The target is a T9SS sorting signal type C domain-containing protein from Flavobacterium sp. Root420, and the sequence used here may be just one domain of it.

Target sequence: MKDKTIKVTSAKENIKEVTIFDISGKMIYTKTKVNSSELHLSNLQSGNQVLLAKVTLENDYVVTKKVLFQ

The binder is a nanobody, numbered sequentially along its chain rather than by an antibody scheme.

Starting nanobody: QVKLEESGGGSVQTGGSLRLTCAASGRTSGIYNIGWFRQAPGKEREFVSGINWIIGVTGYADSVKGRFTISRDNAKNTVDLQMNSLKPEDTAIYYCAAAVEVGDVEPEENYAYWGQGTQVTVSS

Co-folded model of the target and the binder:
Amino acid sequence: MKDKTIKVTSAKENIKEVTIFDISGKMIYTKTKVNSSELHLSNLQSGNQVLLAKVTLENDYVVTKKVLFQ
Amino acid sequence: QVKLEESGGGSVQTGGSLRLTCAASGRTSGIYNIGWFRQAPGKEREFVSGINWIIGVTGYADSVKGRFTISRDNAKNTVDLQMNSLKPEDTAIYYCAAAVEVGDVEPEENYAYWGQGTQVTVSS
């Protein structure tokens, strides 16, 4: 079975946490204490949908990224 | 209210396999994550594996990566932990737990509901 993944990277700061939302704005999942410039979320079993990833960096800057599933 | 019932525990020799099942009942629509924790005699309870109920993101303790696989069946409201290549150090009481708020799967403090545990014993 081929698993879907989300990959989040940061060029400058390490990632503190990543929160995943659905398109209605509902929080679905949070990964805390990432402590890395990248995060891979694997084994996703989600249908075709758009998710949003709120990425909080160690300097507390927040970047929002769109994640598309086919 | 969420109720959790573990099954599948037992005794097995080193190198063997067991499959644990956590059955959730009650207000299961509020579940965000299901986790497996274990407590060996004389040790603190530790995270084993967890899965997000909604999109299926999984987490594993380093000590079980590659040997254990967590999966969910939302139609049956169950989560399974397939444990392969078992070692004596895997001997413990295994607990299923449910989180009813968004969060990471690993921190024990994120889990509000707990099963009573099932014994897994791995002999040499």

The site takes in the target's K26 to T32, mostly a strand, and its L41 to L51, largely a loop, along with nearby T19 and I20. All structures and outcomes here are computed, so experiments might show different effects on binding.

At the start, the nanobody's CDR2 covers the hydrophobic part of this site. N52 hydrogen bonds to the backbone of target I28 and rests on Y29, I54 and I55 lie against I28, and V57 meets Y29, L41 and L44. The target's Q45 backbone is held by hydrogen bonds from the I55 backbone and framework R72. In CDR3, V102 lies across target M27, I28 and Y29, while D104 forms a salt bridge with K31 and hydrogen bonds to Y29, T30 and T32. In CDR1, Y32 leans on target K26.

Every substitution below is in the nanobody. Each mutant is built from, and compared with, the working design, meaning the best so far.

I54V+V102I+G103T is predicted to weaken binding. It shortens the side chain on target I28, lengthens the one over M27 to Y29, and puts a branched residue where glycine only grazed Y29 and T30. The mutant has no reliable pose, so its new contacts are unknown and the loss cannot be assigned to one substitution.

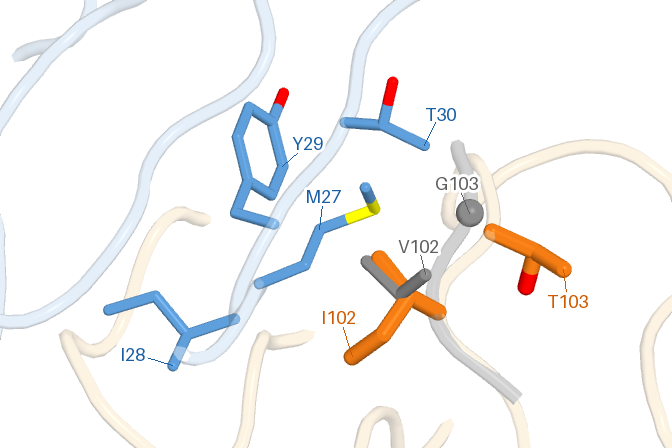
V102I and G103T beside target M27, I28, Y29 and T30, with old side chains in gray, new ones in orange and target residues in blue. Dashes in these pictures mark polar contacts in a single prediction; some don't hold up in repeat predictions, and the text doesn't count them.

Y32W+N33Y, combined with G56N, is expected to give a weaker binder. Both CDR1 residues grow, one on target K26 and one at the edge of Y29, and CDR2 gains a side chain next to N43 to Q45. Crowding is possible, but the placement of the nanobody is too uncertain to show it.

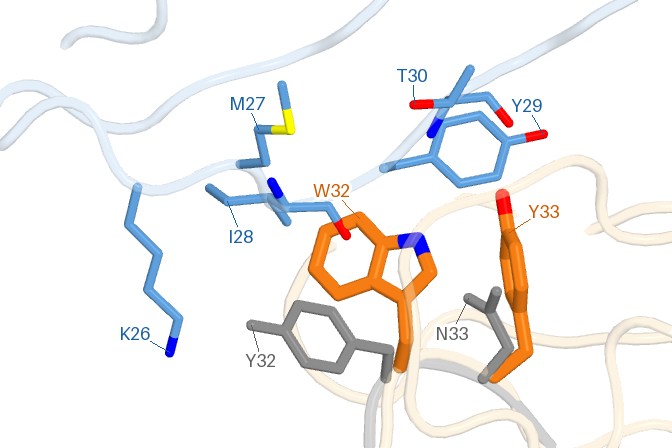
Y32W and N33Y, laid onto the earlier pose, with target K26 to T30.

With I54M+V102F+V105I, predicted binding is stronger. M54 keeps the contact with target I28. F102 covers M27, I28 and Y29 as valine did, and also reaches T19 and T30. I105 settles against Y29, which valine only brushed, while the nanobody's Y32 loses its hold on target K26. The gain plausibly comes from burying more nonpolar surface, though the substitutions share the credit. This mutant becomes the working design.

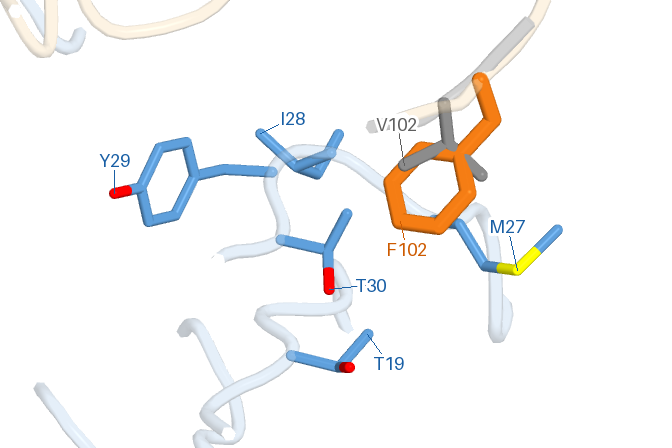
V102F with target T19, M27, I28, Y29 and T30.

M54I+F102V+E109K is predicted to weaken binding. Residue 54 touches target I28 either way, and CDR3 residue 109 has no lasting target contact with either charge. The visible difference is at 102, where valine retains only M27 from the patch the ring covered, which suggests that the ring's reach matters.

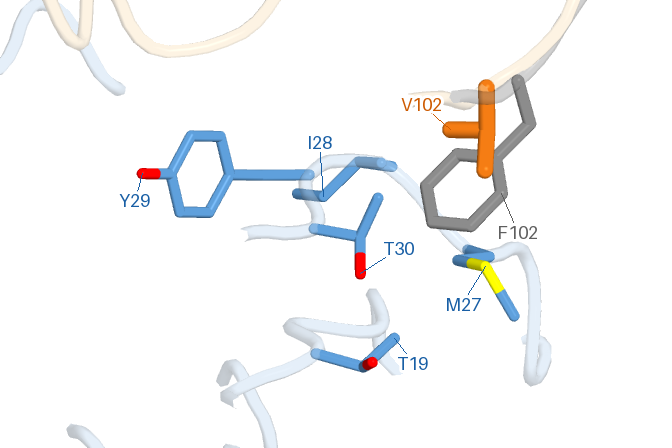
F102V with target T19, M27, I28, Y29 and T30.

The single substitution S29R is expected to make a weaker binder. Neither serine nor arginine at this CDR1 position stays in touch with the target, so the contacts offer no explanation.

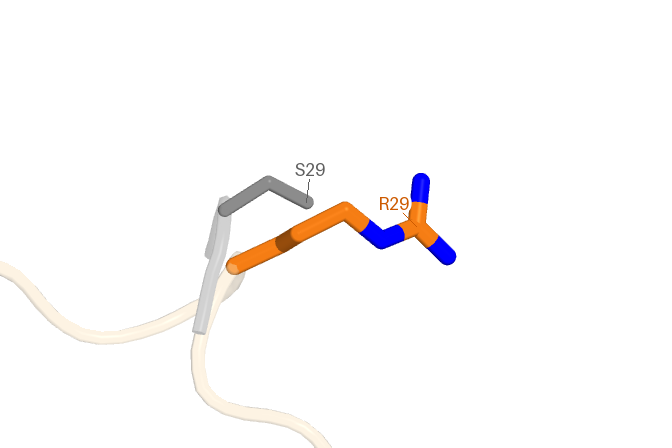
S29R, with no target residue near enough to be drawn.

For I55L+G56D+E106S, predicted binding is much weaker, and no dependable pose emerges. In the working design, I55 fits against target I28, S46 and L51, and E106 in CDR3 forms a salt bridge with K31. Leucine moves the branch point of the first side chain, serine removes the charge of the second, and aspartate brings a charge close to the target's N43 to Q45 loop. Any of these could contribute.

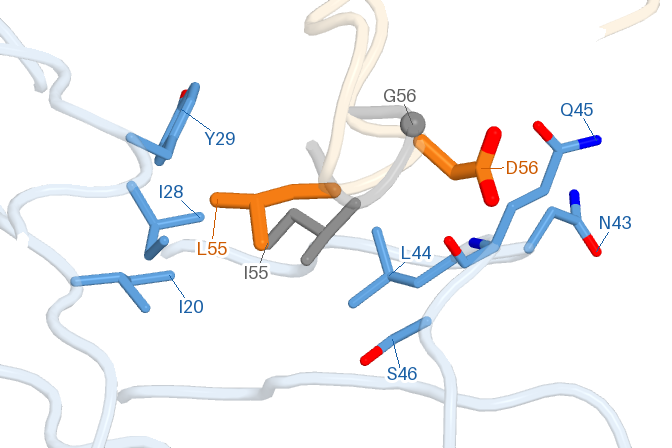
I55L and G56D, laid onto the earlier pose, near target I28, Y29 and N43 to S46.

N52D+I55D+F102Y is predicted to weaken binding greatly. Aspartate at 52 lacks the amide that can donate a hydrogen bond to the target's I28 backbone, and at 55 it sets a charge against I28 and L51. Tyrosine adds a hydroxyl to the ring at 102. Burying polar groups without partners is generally costly, but with no trustworthy pose this remains an inference.

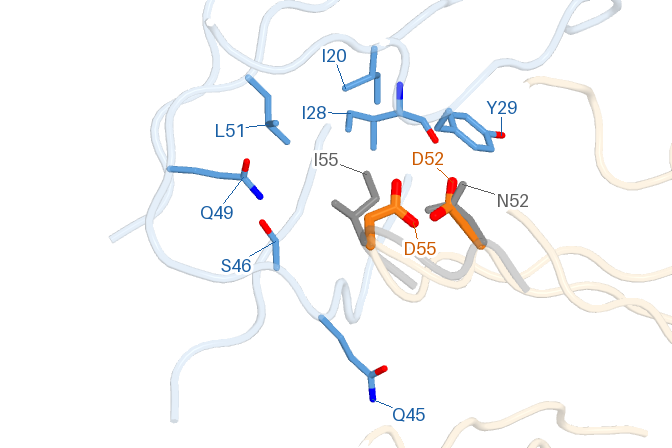
I55D and N52D, laid onto the earlier pose, near target I28, Y29, Q45, S46 and L51.

G103L alone is expected to produce a far weaker binder, one that cannot be placed with confidence. The glycine only skims target T30, yet it sits between F102 and D104, both of which engage the target. Perhaps there is no room for a side chain, or CDR3 needs a backbone shape that glycine adopts easily. A residue can matter while making almost no contact.

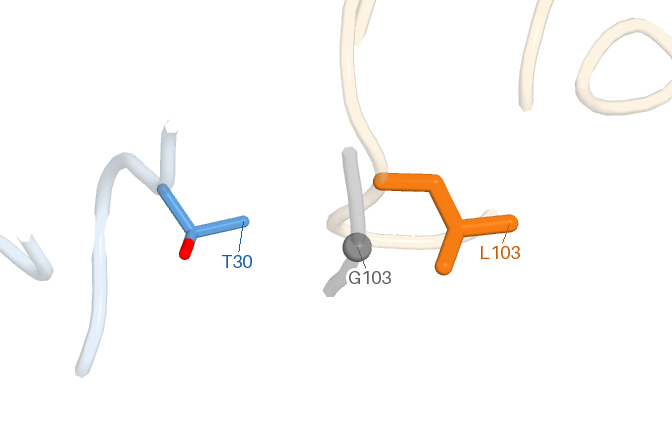
G103L beside target T30.

Predicted binding is much weaker with G56F+F102Y+E106R. A bulky ring replaces glycine beside target N43 to Q45, a hydroxyl is added over the patch around Y29, and the salt bridge partner of K31 turns positive. Clashes and charge repulsion are both plausible, although the pose is too doubtful to distinguish them.

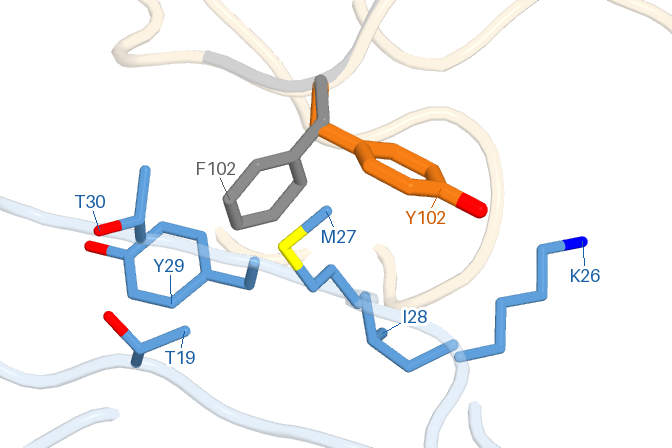
F102Y, laid onto the earlier pose, with target T19 and K26 to T30.

F102W by itself is predicted to weaken binding sharply, leaving no reliable pose. Tryptophan is still aromatic, but it is wider than phenylalanine and carries a polar NH. The surface formed by target T19 and M27 to T30 therefore seems to need a particular fit rather than simply more bulk.

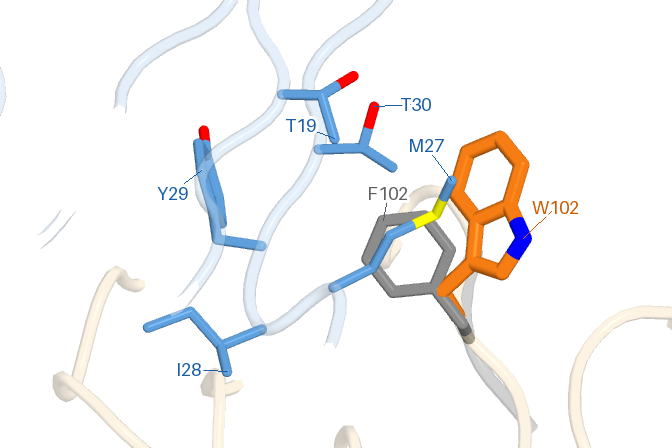
F102W with target T19, M27, I28, Y29 and T30.

G56A+V100T+E109K is expected to be a stronger binder. Alanine rests its methyl group on target Q45, where glycine only skirted the loop. CDR3 residues 100 and 109 have no steady target contact before or after. The new packing is the most visible explanation, but indirect effects of the other substitutions cannot be excluded. All three are carried into the working design.

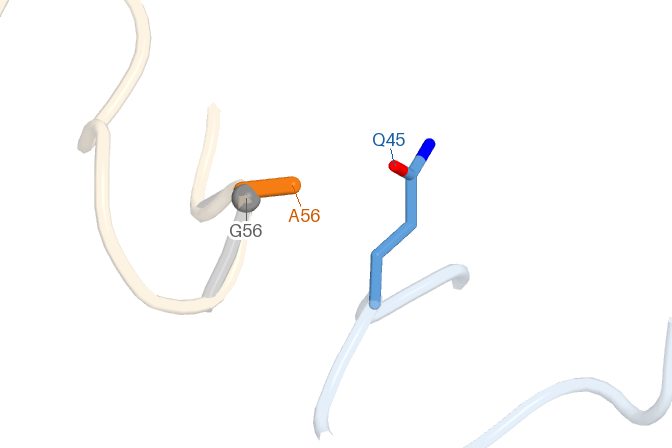
G56A beside target Q45.

N52L+I55L+F102H is predicted to weaken binding severely. Leucine at 52 cannot make a side-chain hydrogen bond to the target's I28 backbone, leucine at 55 changes the shape presented to I28 and L51, and histidine offers a smaller, more polar ring at 102. No convincing pose remains in which to separate these effects.

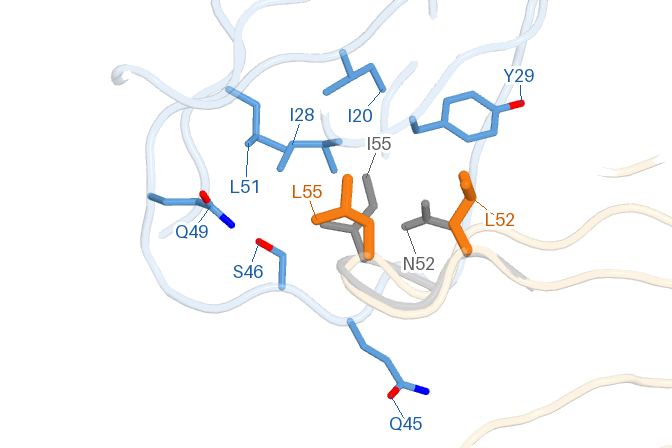
I55L and N52L, laid onto the earlier pose, near target I28, Y29, Q45, S46 and L51.

With N52P+I55V+G103E, predicted binding is far weaker and the pose is unresolved. Proline removes the amide that bonded to the target's I28 backbone and constrains CDR2. Valine shortens the reach toward S46 and L51, and glutamate replaces the glycine near T30, which already proved sensitive to leucine.

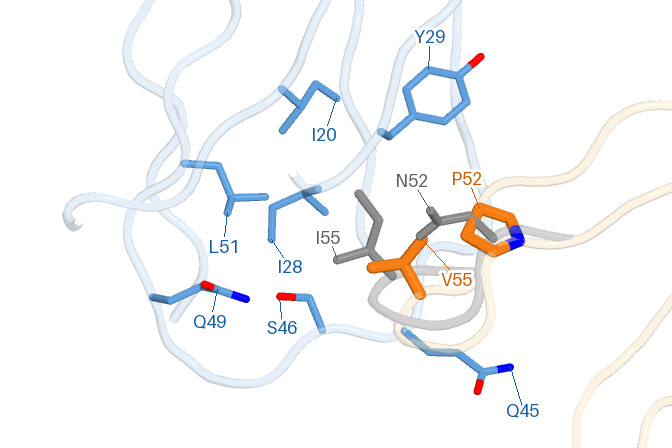
I55V and N52P, laid onto the earlier pose, near target I28, Y29, Q45, S46 and L51.

F102I+D104S+E106D is expected to be a much weaker binder, with no well-defined pose. It removes the ring at 102, the carboxylate that hydrogen bonds to target T32, and some of the length with which residue 106 reached K31. Each new side chain is smaller, so CDR3 may fall short of several partners at once.

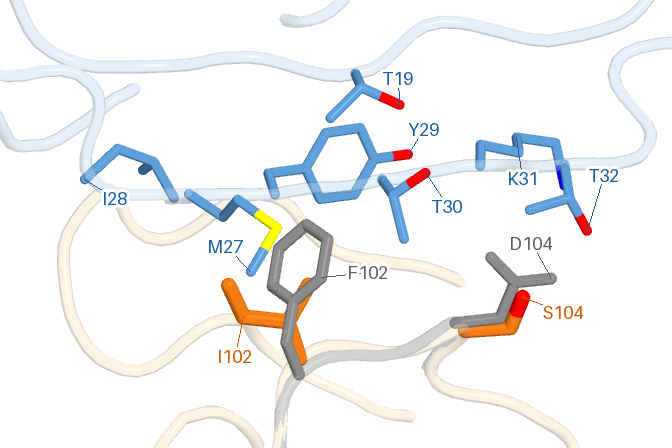
F102I and D104S, laid onto the earlier pose, with target T19 and M27 to T32.

F102I+G103S+E106S is predicted to weaken binding greatly. The ring over target M27 to T30 and the charge facing K31 are both removed, and the model finds no secure placement. Serine is a small addition at 103, but its own effect cannot be read from this combination.

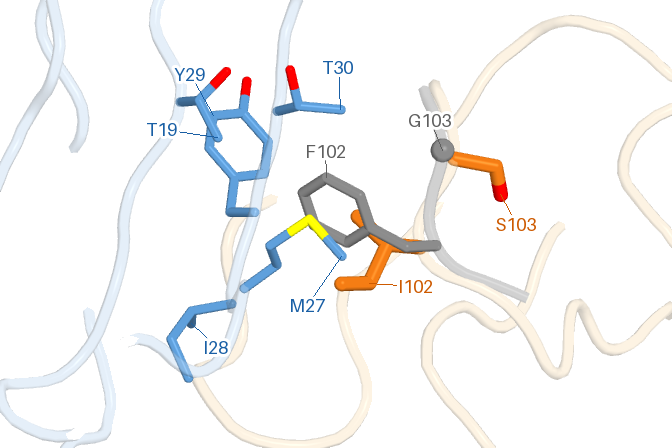
F102I and G103S, laid onto the earlier pose, with target T19 and M27 to T30.

For Y32T+M54I+F102I, predicted binding is much weaker. The nanobody's residue 32 gives up its faint contact with target M27 and I28, while I54 still meets I28. I102 covers M27, I28 and Y29 but misses T19 and T30, and the unchanged I55 loses S46 and L51. Packing thus thins in both CDR2 and CDR3, which may account for the size of the drop.

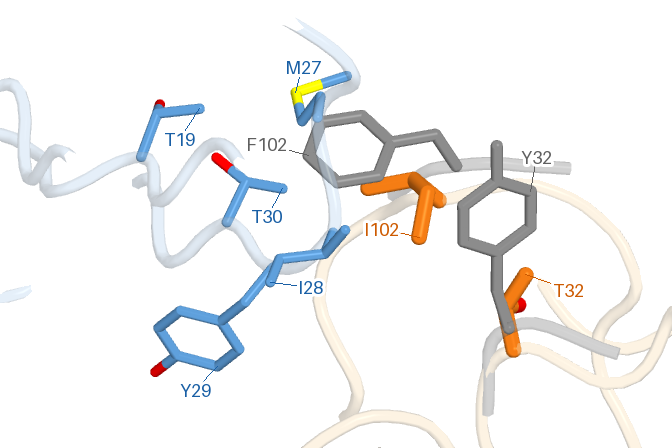
F102I and Y32T with target T19, M27, I28, Y29 and T30.

A56G+F102V+P107V is expected to bind far more weakly. Glycine loses the packing on target Q45, valine at 102 no longer reaches T19 or I28, and CDR3 residue 107 stays without a steady target contact. D104 gains contact with K31, but I55 comes away from I28 and L51. Here too, a smaller residue at 102 is accompanied by a looser fit in CDR2.

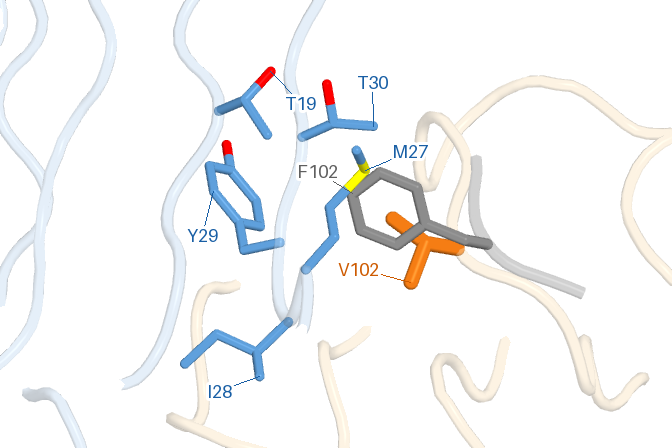
F102V with target T19, M27, I28, Y29 and T30.

N110Y is predicted to strengthen binding. Neither residue at this CDR3 position makes steady contact with the target, and the salt bridge from E106 to target K31 is lost. The contacts do not explain the gain, though an effect on loop shape is conceivable. The substitution is kept.

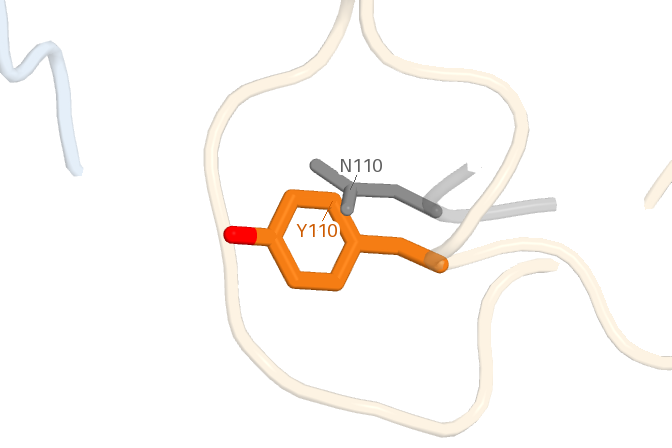
N110Y, with no target residue near enough to be drawn.

This last mutant is the best design overall. It carries I54M+G56A+V100T+V102F+V105I+E109K+N110Y, has a confidently modelled interface, and is predicted to bind much more strongly than the starting nanobody.

Final nanobody: QVKLEESGGGSVQTGGSLRLTCAASGRTSGIYNIGWFRQAPGKEREFVSGINWMIAVTGYADSVKGRFTISRDNAKNTVDLQMNSLKPEDTAIYYCAAATEFGDIEPEKYYAYWGQGTQVTVSS

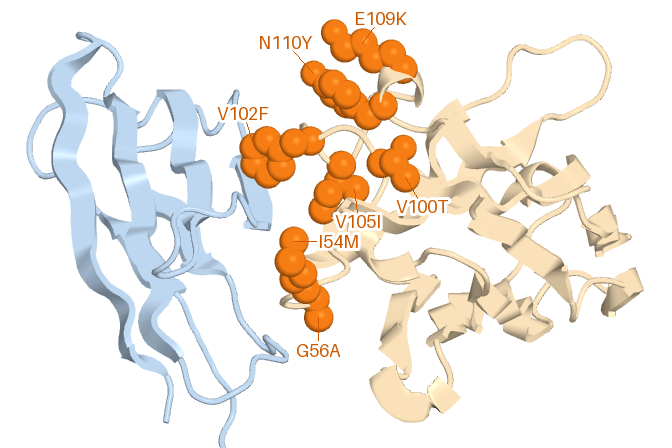
The final complex, with the target in pale blue, the nanobody in pale orange and side chains that differ from the start as orange spheres.

The predictions favor a binder that closely covers the target's hydrophobic surface around I28 and Y29. In CDR3, they favor phenylalanine at 102, spanning target T19 and M27 to T30, followed by glycine at 103, aspartate at 104 to hydrogen bond with T32, and isoleucine at 105 against Y29. In CDR2, they favor an amide at 52 for the target's I28 backbone, methionine at 54 on K26 and I28, isoleucine at 55 against I28, S46 and L51, and a small alanine at 56 on Q45. The nanobody's V57 and R72, never varied, complete the interface on the L41 to Q45 side. Tyrosine at 110 is favored for reasons that remain unclear, and the E106 salt bridge appears dispensable.

The clearest things to avoid are tryptophan at 102, leucine at 103 and arginine at 29, each predicted to weaken binding on its own. Other replacements for F102 and G103, any of the tested changes at 52 and 55, and side chains larger than alanine at 56 are also disfavored, though that evidence comes only from combined substitutions.